Single substitutions in a nanobody directed at a DUF4224 protein

The target is a DUF4224 domain-containing protein from Comamonadaceae, possibly a single domain of it, with the sequence: MSEYLSNAELHQLTGYARSAEQTAWLKFRSIPHKQDGSRVIVSRVHVQSWLEGKPVLARAGMNVAAIR

The starting binder is a nanobody (VHH) of 122 residues: EVQLVESGGGVVQPGRSLRLSCAASGFSFSSSDMHWVRQAPGKGLEWIGNIFSSRSTFYNPSLKSLVTISRDDSTNTLYLQMNSLRAEDTAIYYCARLTGMNLDPGAAGSYWGKGTLVTVSS

Predicted starting complex, target first:
């Protein structure tokens, strides 16, 4: 497993293909990253740490009786 | 139209294993990040993990030892393997295609299945 997210993984994670939007997405969430030209470098460990520090939000209106 | 259909839920004894499936259609599954999320009775949503198109995964740390997410891009199917099931794993399990790790079901670009109920009971 690569130490850094691939371009495809970063696109999937952020929803953006372009580096400017990817860096804005990461910056807003305080995820450490570096930019090398058009490549955005972000560590899997830092993404995991962000996931651990952001509790899963209770979803207002999520149907608890999705047993239909 | 995007469809996600979970299956494989049911009543299972504590300590057993169970594999859930999610059939996907209406989007490019092979290029999508896919997620599993669960909701226990009376609780909020709990993110289980994801799998990238590369098959690299992230897991909720509290569940990491108990679950494995896999995918079969030839059949557009997402899987959740759960081991050593406990009563607290009783929940509705959802597969989802999320954008930006946004668990709001009203979020643009997010798609959720209807869920499959897993009941862990002796």
């Amino acid at each position: 497993m690569s130490e850094y997210l691939s371009n495809a993984e970063l696109h999937q994670l952020t929803g953006y293909a372009r580096s400017a939007e990817q860096t804005a997405w990461l910056k807003f969430r305080s995820i450490p990253h570096k930019q090398d030209g058009s490549r955005v470098i972000v560590s899997r460990v830092h993404v995991q740490s962000w996931l651990e520090g952001k509790p899963v939000l209770a979803r207002a209106g999520m149907n608890v009786a999705a047993i239909r | 139209e995007v469809q996600l259909v979970e299956s494989g839920g049911g009543v299972v004894q504590p300590g057993r294993s169970l594999r859930l499936s999610c059939a996907a259609s209406g989007f490019s599954f092979s290029s999508s990040d896919m997620h599993w999320v669960r909701q226990a009775p009376g609780k909020g949503l709990e993110w289980i993990g994801n799998i990238f198109s590369s098959r690299s995964t992230f897991y909720n740390p509290s569940l990491k030892s108990l679950v494995t997410i896999s995918r079969d891009d030839s059949t557009n199917t997402l899987y959740l393997q759960m081991n050593s099931l406990r009563a607290e794993d009783t929940a509705i399990y959802y597969c989802a295609r999320l954008t930006g790790m946004n668990l709001d079901p009203g979020a643009a670009g997010s798609y959720w299945g209807k869920g499959t109920l897993v009941t862990v009971s002796s």

The site is formed by target helices and adjoining loops. In the starting complex, the binder's CDR2, assisted by CDR1, meets target E9, Q12 and L13. CDR2 and nearby framework residues also cover a second helical stretch, comprising target R44, V47, Q48, L51 and E52, while CDR3 and the framework touch M62 in a target loop.

Residues are numbered sequentially along each chain, not by an antibody scheme. Each mutant carries one substitution in the binder and is compared with the baseline, the best design up to that point. All structures and changes in binding are computed predictions, and none has been checked by measurement.

1. P105Q replaces a CDR3 proline that rests against target M62. Predicted binding is diminished, and the starting design remains the baseline. The mutant cannot be placed reliably on the target, so its contacts are unknown. Proline may both stiffen the loop and offer methionine a nonpolar surface, roles that a flexible, polar glutamine would fill poorly.

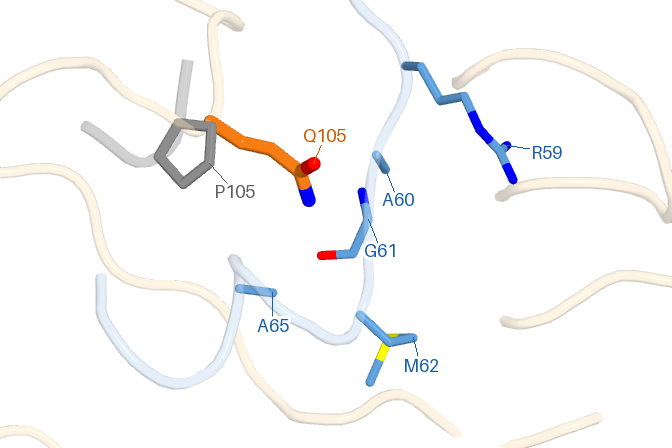
P105Q near target R59, A60, G61, M62 and A65, with the old side chain in gray, the new one in orange and target residues in blue. In every panel, a dashed line is a polar contact in that particular model; the text goes by what most predictions agree on, which may be fewer bonds.

2. S56T adds a methyl group to the CDR2 serine that hydrogen-bonds to target R44. The mutant is expected to hold the target less well than the baseline, and serine is kept. No dependable bound structure emerges. Since threonine retains the hydroxyl, the cost may come from its branch, which could crowd the site or turn that group away.

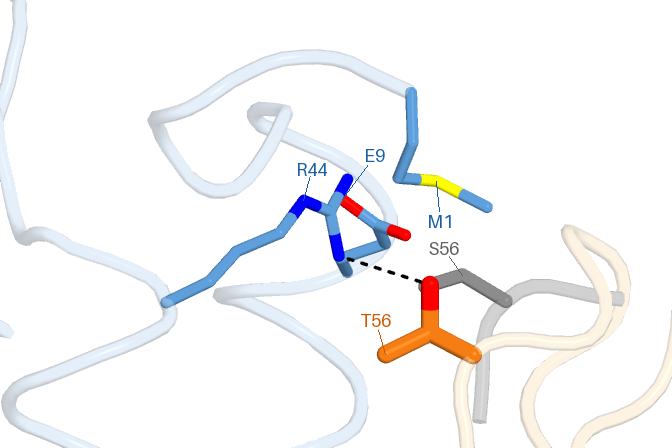
S56T with target M1, E9 and R44.

3. T99K lengthens a CDR3 residue that only grazes target G15. With this substitution, computed binding rises sharply, and the mutant becomes the baseline. The lysine lies against G15. Glycine leaves the target backbone exposed, and the long lysine side chain probably reaches a surface that threonine is too short to cover. No salt bridge is seen that would point to a role for the charge.

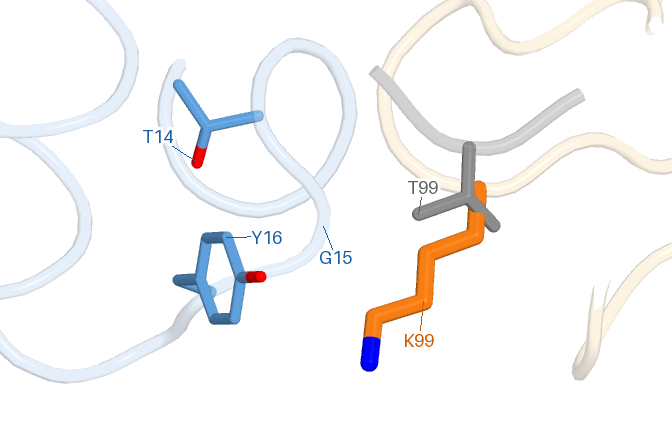
T99K beside target T14, G15 and Y16.

4. S53R alters a CDR2 serine that hydrogen-bonds to target Q12 through both backbone and side chain. Carrying arginine, the nanobody is probably a much weaker binder than the baseline, and the substitution is dropped. Its position on the target is uncertain. The paired bonds suggest a close approach to Q12 that leaves little room for a large, charged residue.

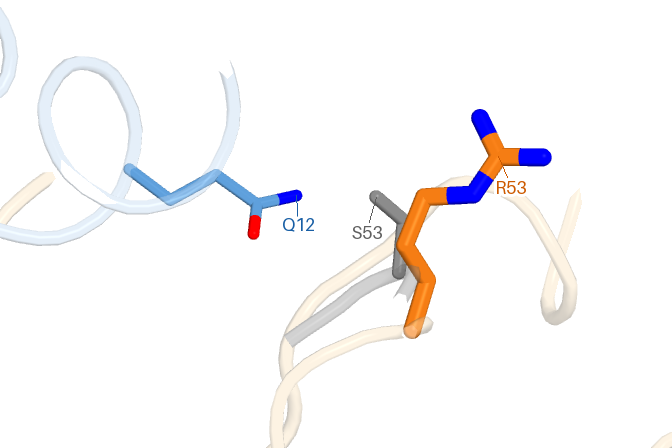
S53R and target Q12.

5. K99S shortens the CDR3 lysine that now lies against target G15. This is likely a major setback, so lysine stays. Although the modelled complex is too uncertain to interpret, the result agrees with the comparison of threonine and lysine: a short hydroxyl side chain seems unable to span the distance to the target loop.

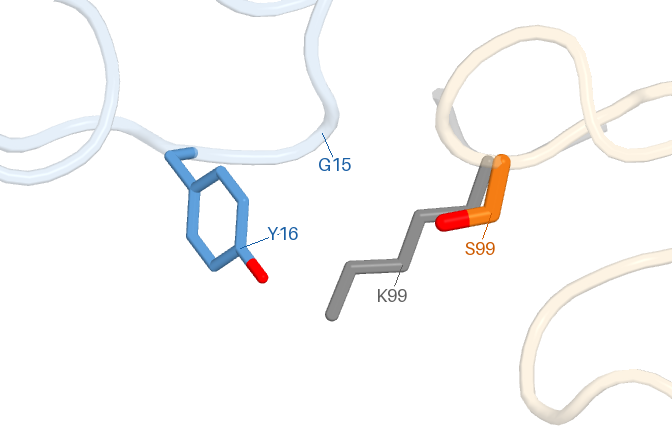
K99S next to target G15 and Y16.

6. F58Q exchanges the CDR2 phenylalanine that covers target R44, V47, Q48 and L51. The mutant probably binds far less strongly and is not carried forward. It yields no trustworthy arrangement of the two chains. Target V47 and L51 form a hydrophobic patch, on which a polar amide would be a poor replacement for the ring.

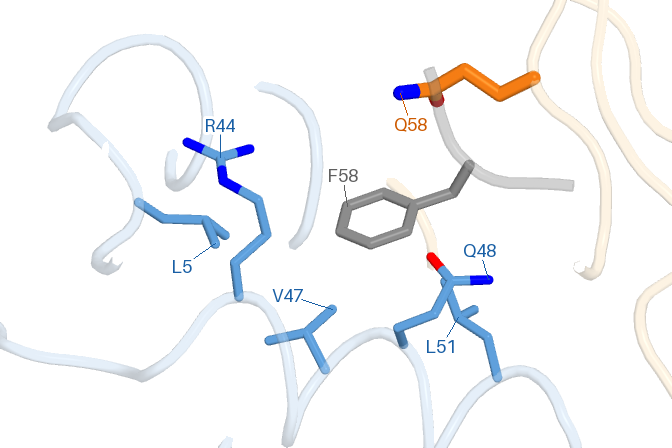
F58Q among target L5, R44, V47, Q48 and L51.

7. D33T removes the charge from a CDR1 residue in contact with target Q12. Modelled binding is essentially unaffected, and the baseline keeps aspartate. Threonine also touches Q12 and gains no other partner. The negative charge therefore appears neither necessary nor especially harmful here, with one small polar residue serving about as well as another.

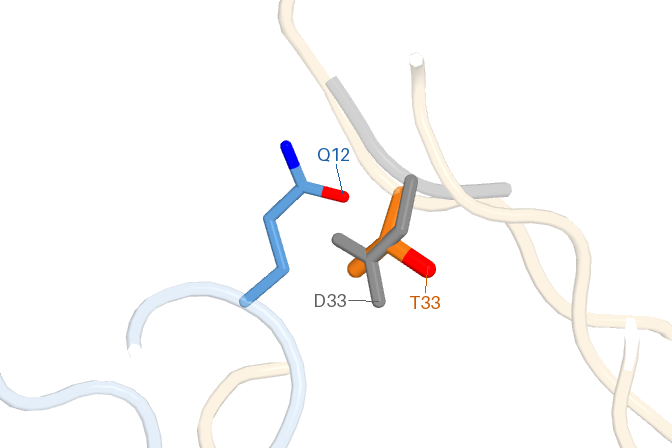
D33T beside target Q12.

8. S53D puts a carboxylate in place of the CDR2 serine whose backbone and side chain both bond to target Q12. This mutant is predicted to hold the target far worse than the baseline, which is unchanged. Aspartate keeps a side-chain hydrogen bond to Q12, but the backbone bond disappears, and binder S54 loses its packing against target E9. Together with the arginine result, this suggests that a larger residue of either charge disturbs the seating of CDR2.

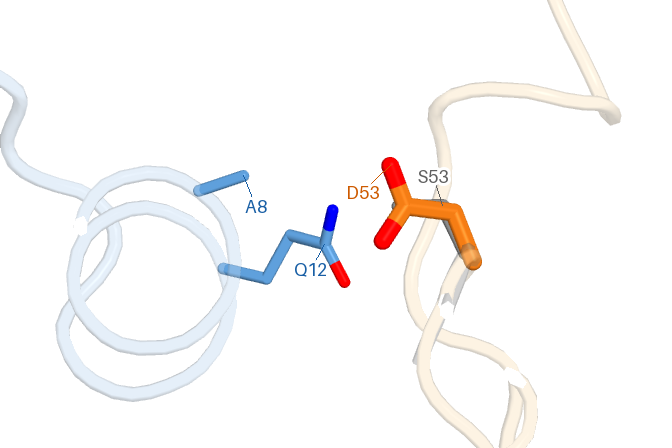
S53D with target A8 and Q12.

9. M101V changes a CDR3 methionine that nestles against target L13, W25 and W50. When valine is introduced, predicted binding falls steeply, and methionine is retained. The new contacts cannot be assigned with confidence. Valine is hydrophobic too, but it is shorter and branches next to the backbone, so it may lack the reach and flexibility that this nonpolar cluster requires.

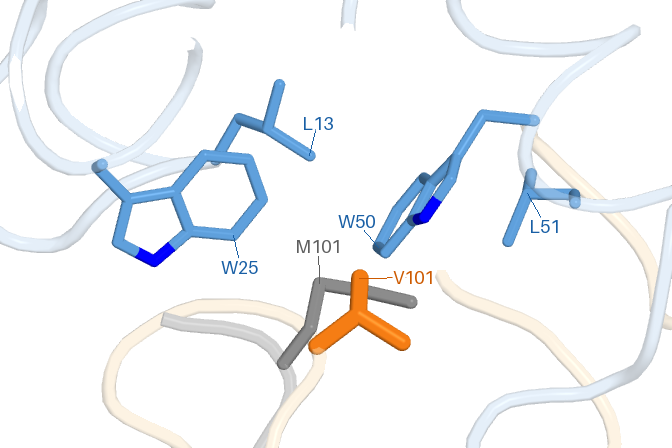
M101V among target L13, W25, W50 and L51.

10. F52L removes the CDR2 ring that lies across target E9, Q12 and L13. With leucine, the nanobody is probably a far weaker binder than the baseline, and phenylalanine stays. No well-defined complex is obtained. Hydrophobicity alone seems insufficient, perhaps because a broad, flat ring covers this helix face in a way that leucine cannot.

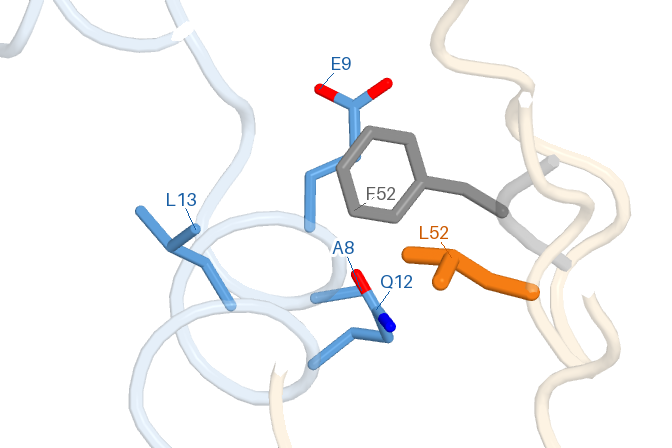
F52L with target A8, E9, Q12 and L13.

11. D33F places an aromatic ring where the CDR1 aspartate touches only target Q12. It is likely an improvement, and it joins T99K in the baseline. Phenylalanine preserves the Q12 contact and extends to target L13. Because removing the charge with threonine makes little difference, the gain is plausibly due to the added nonpolar contact.

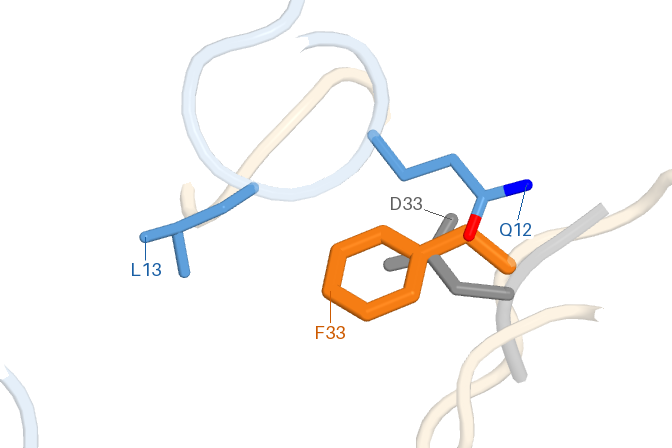
D33F beside target Q12 and L13.

12. S31H enlarges a CDR1 serine whose backbone hydrogen-bonds to target Q12. The mutant probably binds about as strongly as the baseline and is not adopted. The binder shifts on the target, yet the backbone bond persists. A bond made by the main chain needs no particular side chain, which may explain the tolerance.

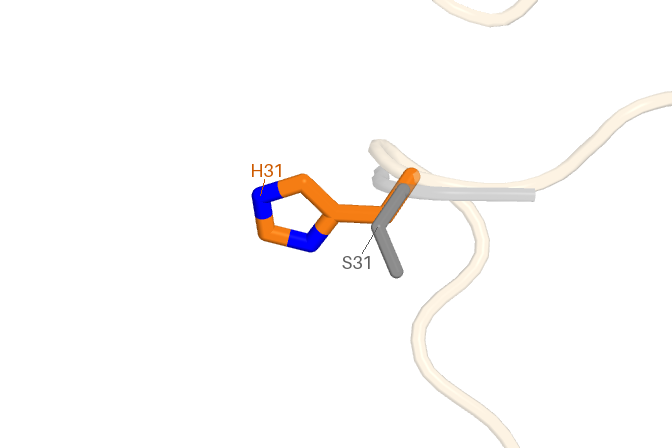
S31H, with no target residue near enough to be drawn.

13. S31T makes a smaller change to the same serine, whose link to target Q12 is through the backbone. Computed binding is little altered, and serine remains. Threonine makes the same bond, supporting the inference that the side chain at this position contributes little to the interface.

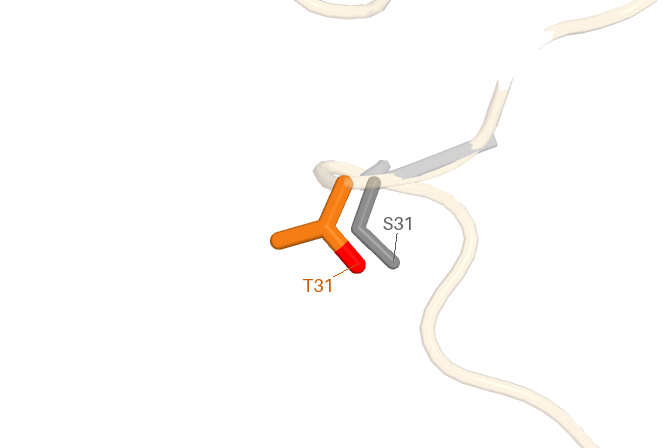
S31T, shown without target residues because none lies close enough.

14. F33W enlarges the CDR1 ring that contacts target Q12 and L13. The mutant is expected to grip the target much less well than the baseline, so phenylalanine is kept. Tryptophan still touches both residues, but binder F52 and M101 lose contact with target L13, and binder P61 with target L51. Meanwhile binder Y59 gains a backbone hydrogen bond to target Q48, and binder W112 meets target I67. The bulkier indole apparently displaces its neighbours from L13, a loss that the new contacts do not seem to offset.

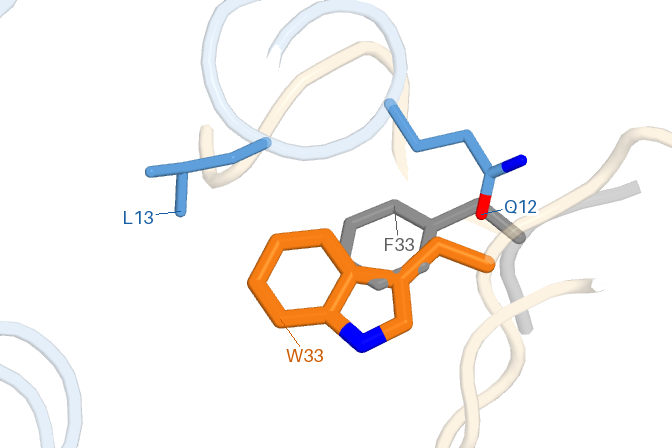
F33W with target Q12 and L13.

15. M101I replaces the CDR3 methionine, which in the current baseline touches target L13 and W25. With isoleucine in place, modelled binding drops markedly, and the baseline stands. Isoleucine contacts target L13 and W50 and forms a main-chain hydrogen bond with the backbone of L13, but it no longer reaches W25. As with valine, a branched side chain seems to fit worse than the longer, pliable methionine, even with an extra hydrogen bond.

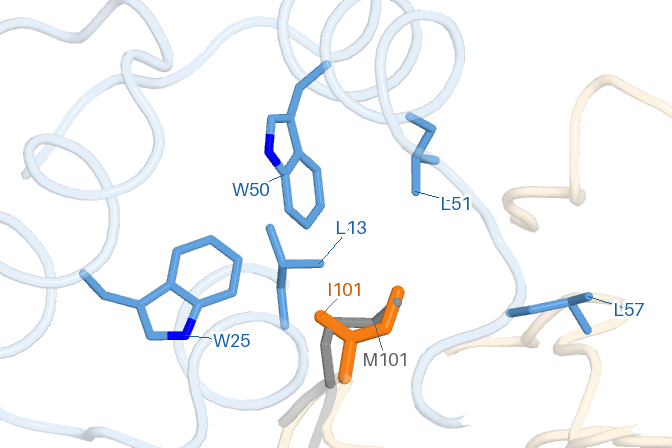
M101I among target L13, W25, W50, L51 and L57.

16. F58D introduces a negative charge where the CDR2 ring spans target R44, V47, Q48 and L51. The mutant probably binds much less strongly and is set aside. Aspartate touches only Q48 and L51, forming no salt bridge with R44. As with glutamine, the likely penalty is the replacement of nonpolar packing by a group that prefers water.

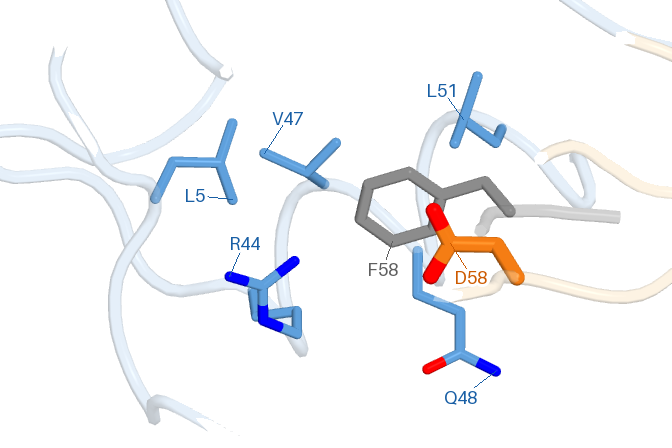
F58D with target L5, R44, V47, Q48 and L51.

17. F33Y adds a hydroxyl to the CDR1 ring lying against target Q12 and L13. The substitution is likely neutral, and the baseline retains phenylalanine. Tyrosine keeps both contacts. A single six-membered ring thus appears to suit the available space, with no evident benefit or cost from the hydroxyl.

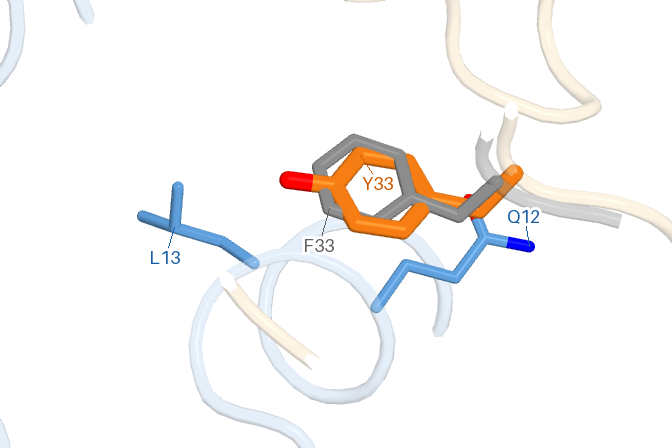
F33Y next to target Q12 and L13.

18. F58L puts a smaller hydrophobic residue in place of the CDR2 ring on target R44, V47, Q48 and L51. The mutant probably binds about as strongly, and the baseline is unchanged. The binder settles into a different position, with leucine against V47 and L51 alone. Set beside the glutamine and aspartate results, this suggests that nonpolar cover of those two residues matters more than aromaticity.

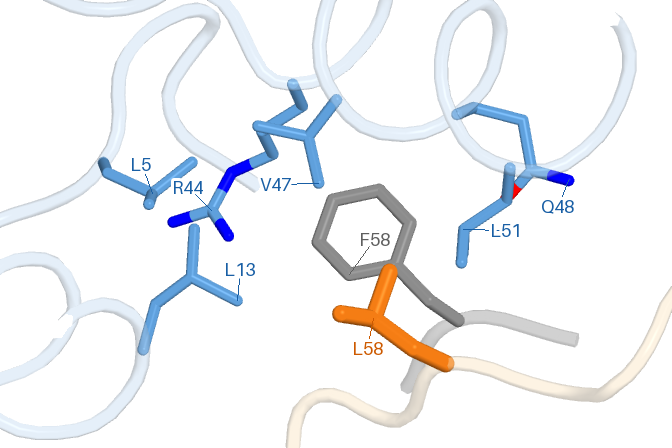
F58L among target L5, L13, R44, V47, Q48 and L51.

19. L103G removes the side chain of a CDR3 leucine that has no consistent contact with the target. Predicted binding is greatly diminished, and leucine is kept. Glycine likewise has no lasting contact, although the binder moves and its W112 comes to touch target M62. The contacts do not explain the loss. One possibility is that leucine supports the shape of CDR3 and glycine leaves the loop too mobile.

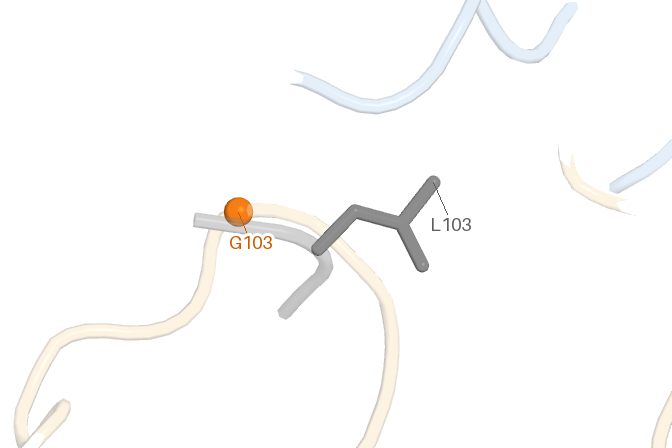
L103G, with the previous binder superposed on the new placement and no target residue close enough to be drawn.

The best design overall is D33F/T99K, which has a confidently modelled interface and is predicted to bind far better than the starting nanobody. Its sequence is: EVQLVESGGGVVQPGRSLRLSCAASGFSFSSSFMHWVRQAPGKGLEWIGNIFSSRSTFYNPSLKSLVTISRDDSTNTLYLQMNSLRAEDTAIYYCARLKGMNLDPGAAGSYWGKGTLVTVSS

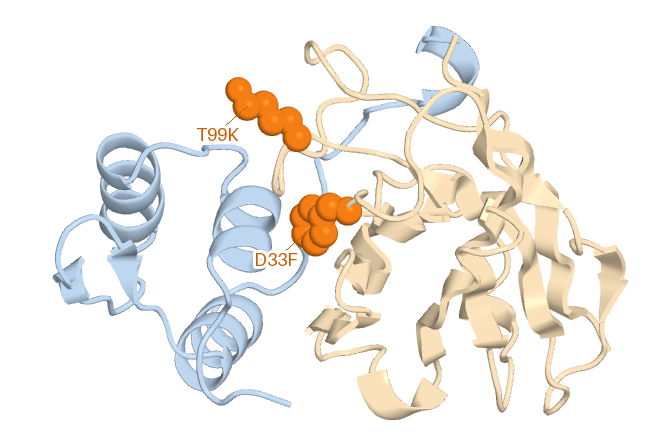
The whole final complex, with the target in pale blue, the binder in pale orange and the side chains changed by D33F/T99K as orange spheres.

The predictions favor a binder that fits closely around target Q12 and L13. This calls for phenylalanine at binder position 52, phenylalanine or tyrosine at 33, and a flexible methionine at 101 that also reaches target W25. Small serines at binder positions 53 and 56 supply hydrogen bonds to target Q12 and R44, respectively. Binder position 58 needs a hydrophobic residue, phenylalanine or leucine, over target V47 and L51, and position 99 does best with a long lysine extending to target G15. Binder L103 and P105 are better retained, whereas position 31, which bonds through its backbone, accepts histidine or threonine.

The predictions disfavor, in the binder, larger charged residues at 53, threonine at 56, polar residues at 58, short residues at 99 and glycine at 103. They also show that hydrophobic residues are not interchangeable around target L13, where leucine at binder position 52, valine or isoleucine at 101, and tryptophan at 33 all carry a large computed cost.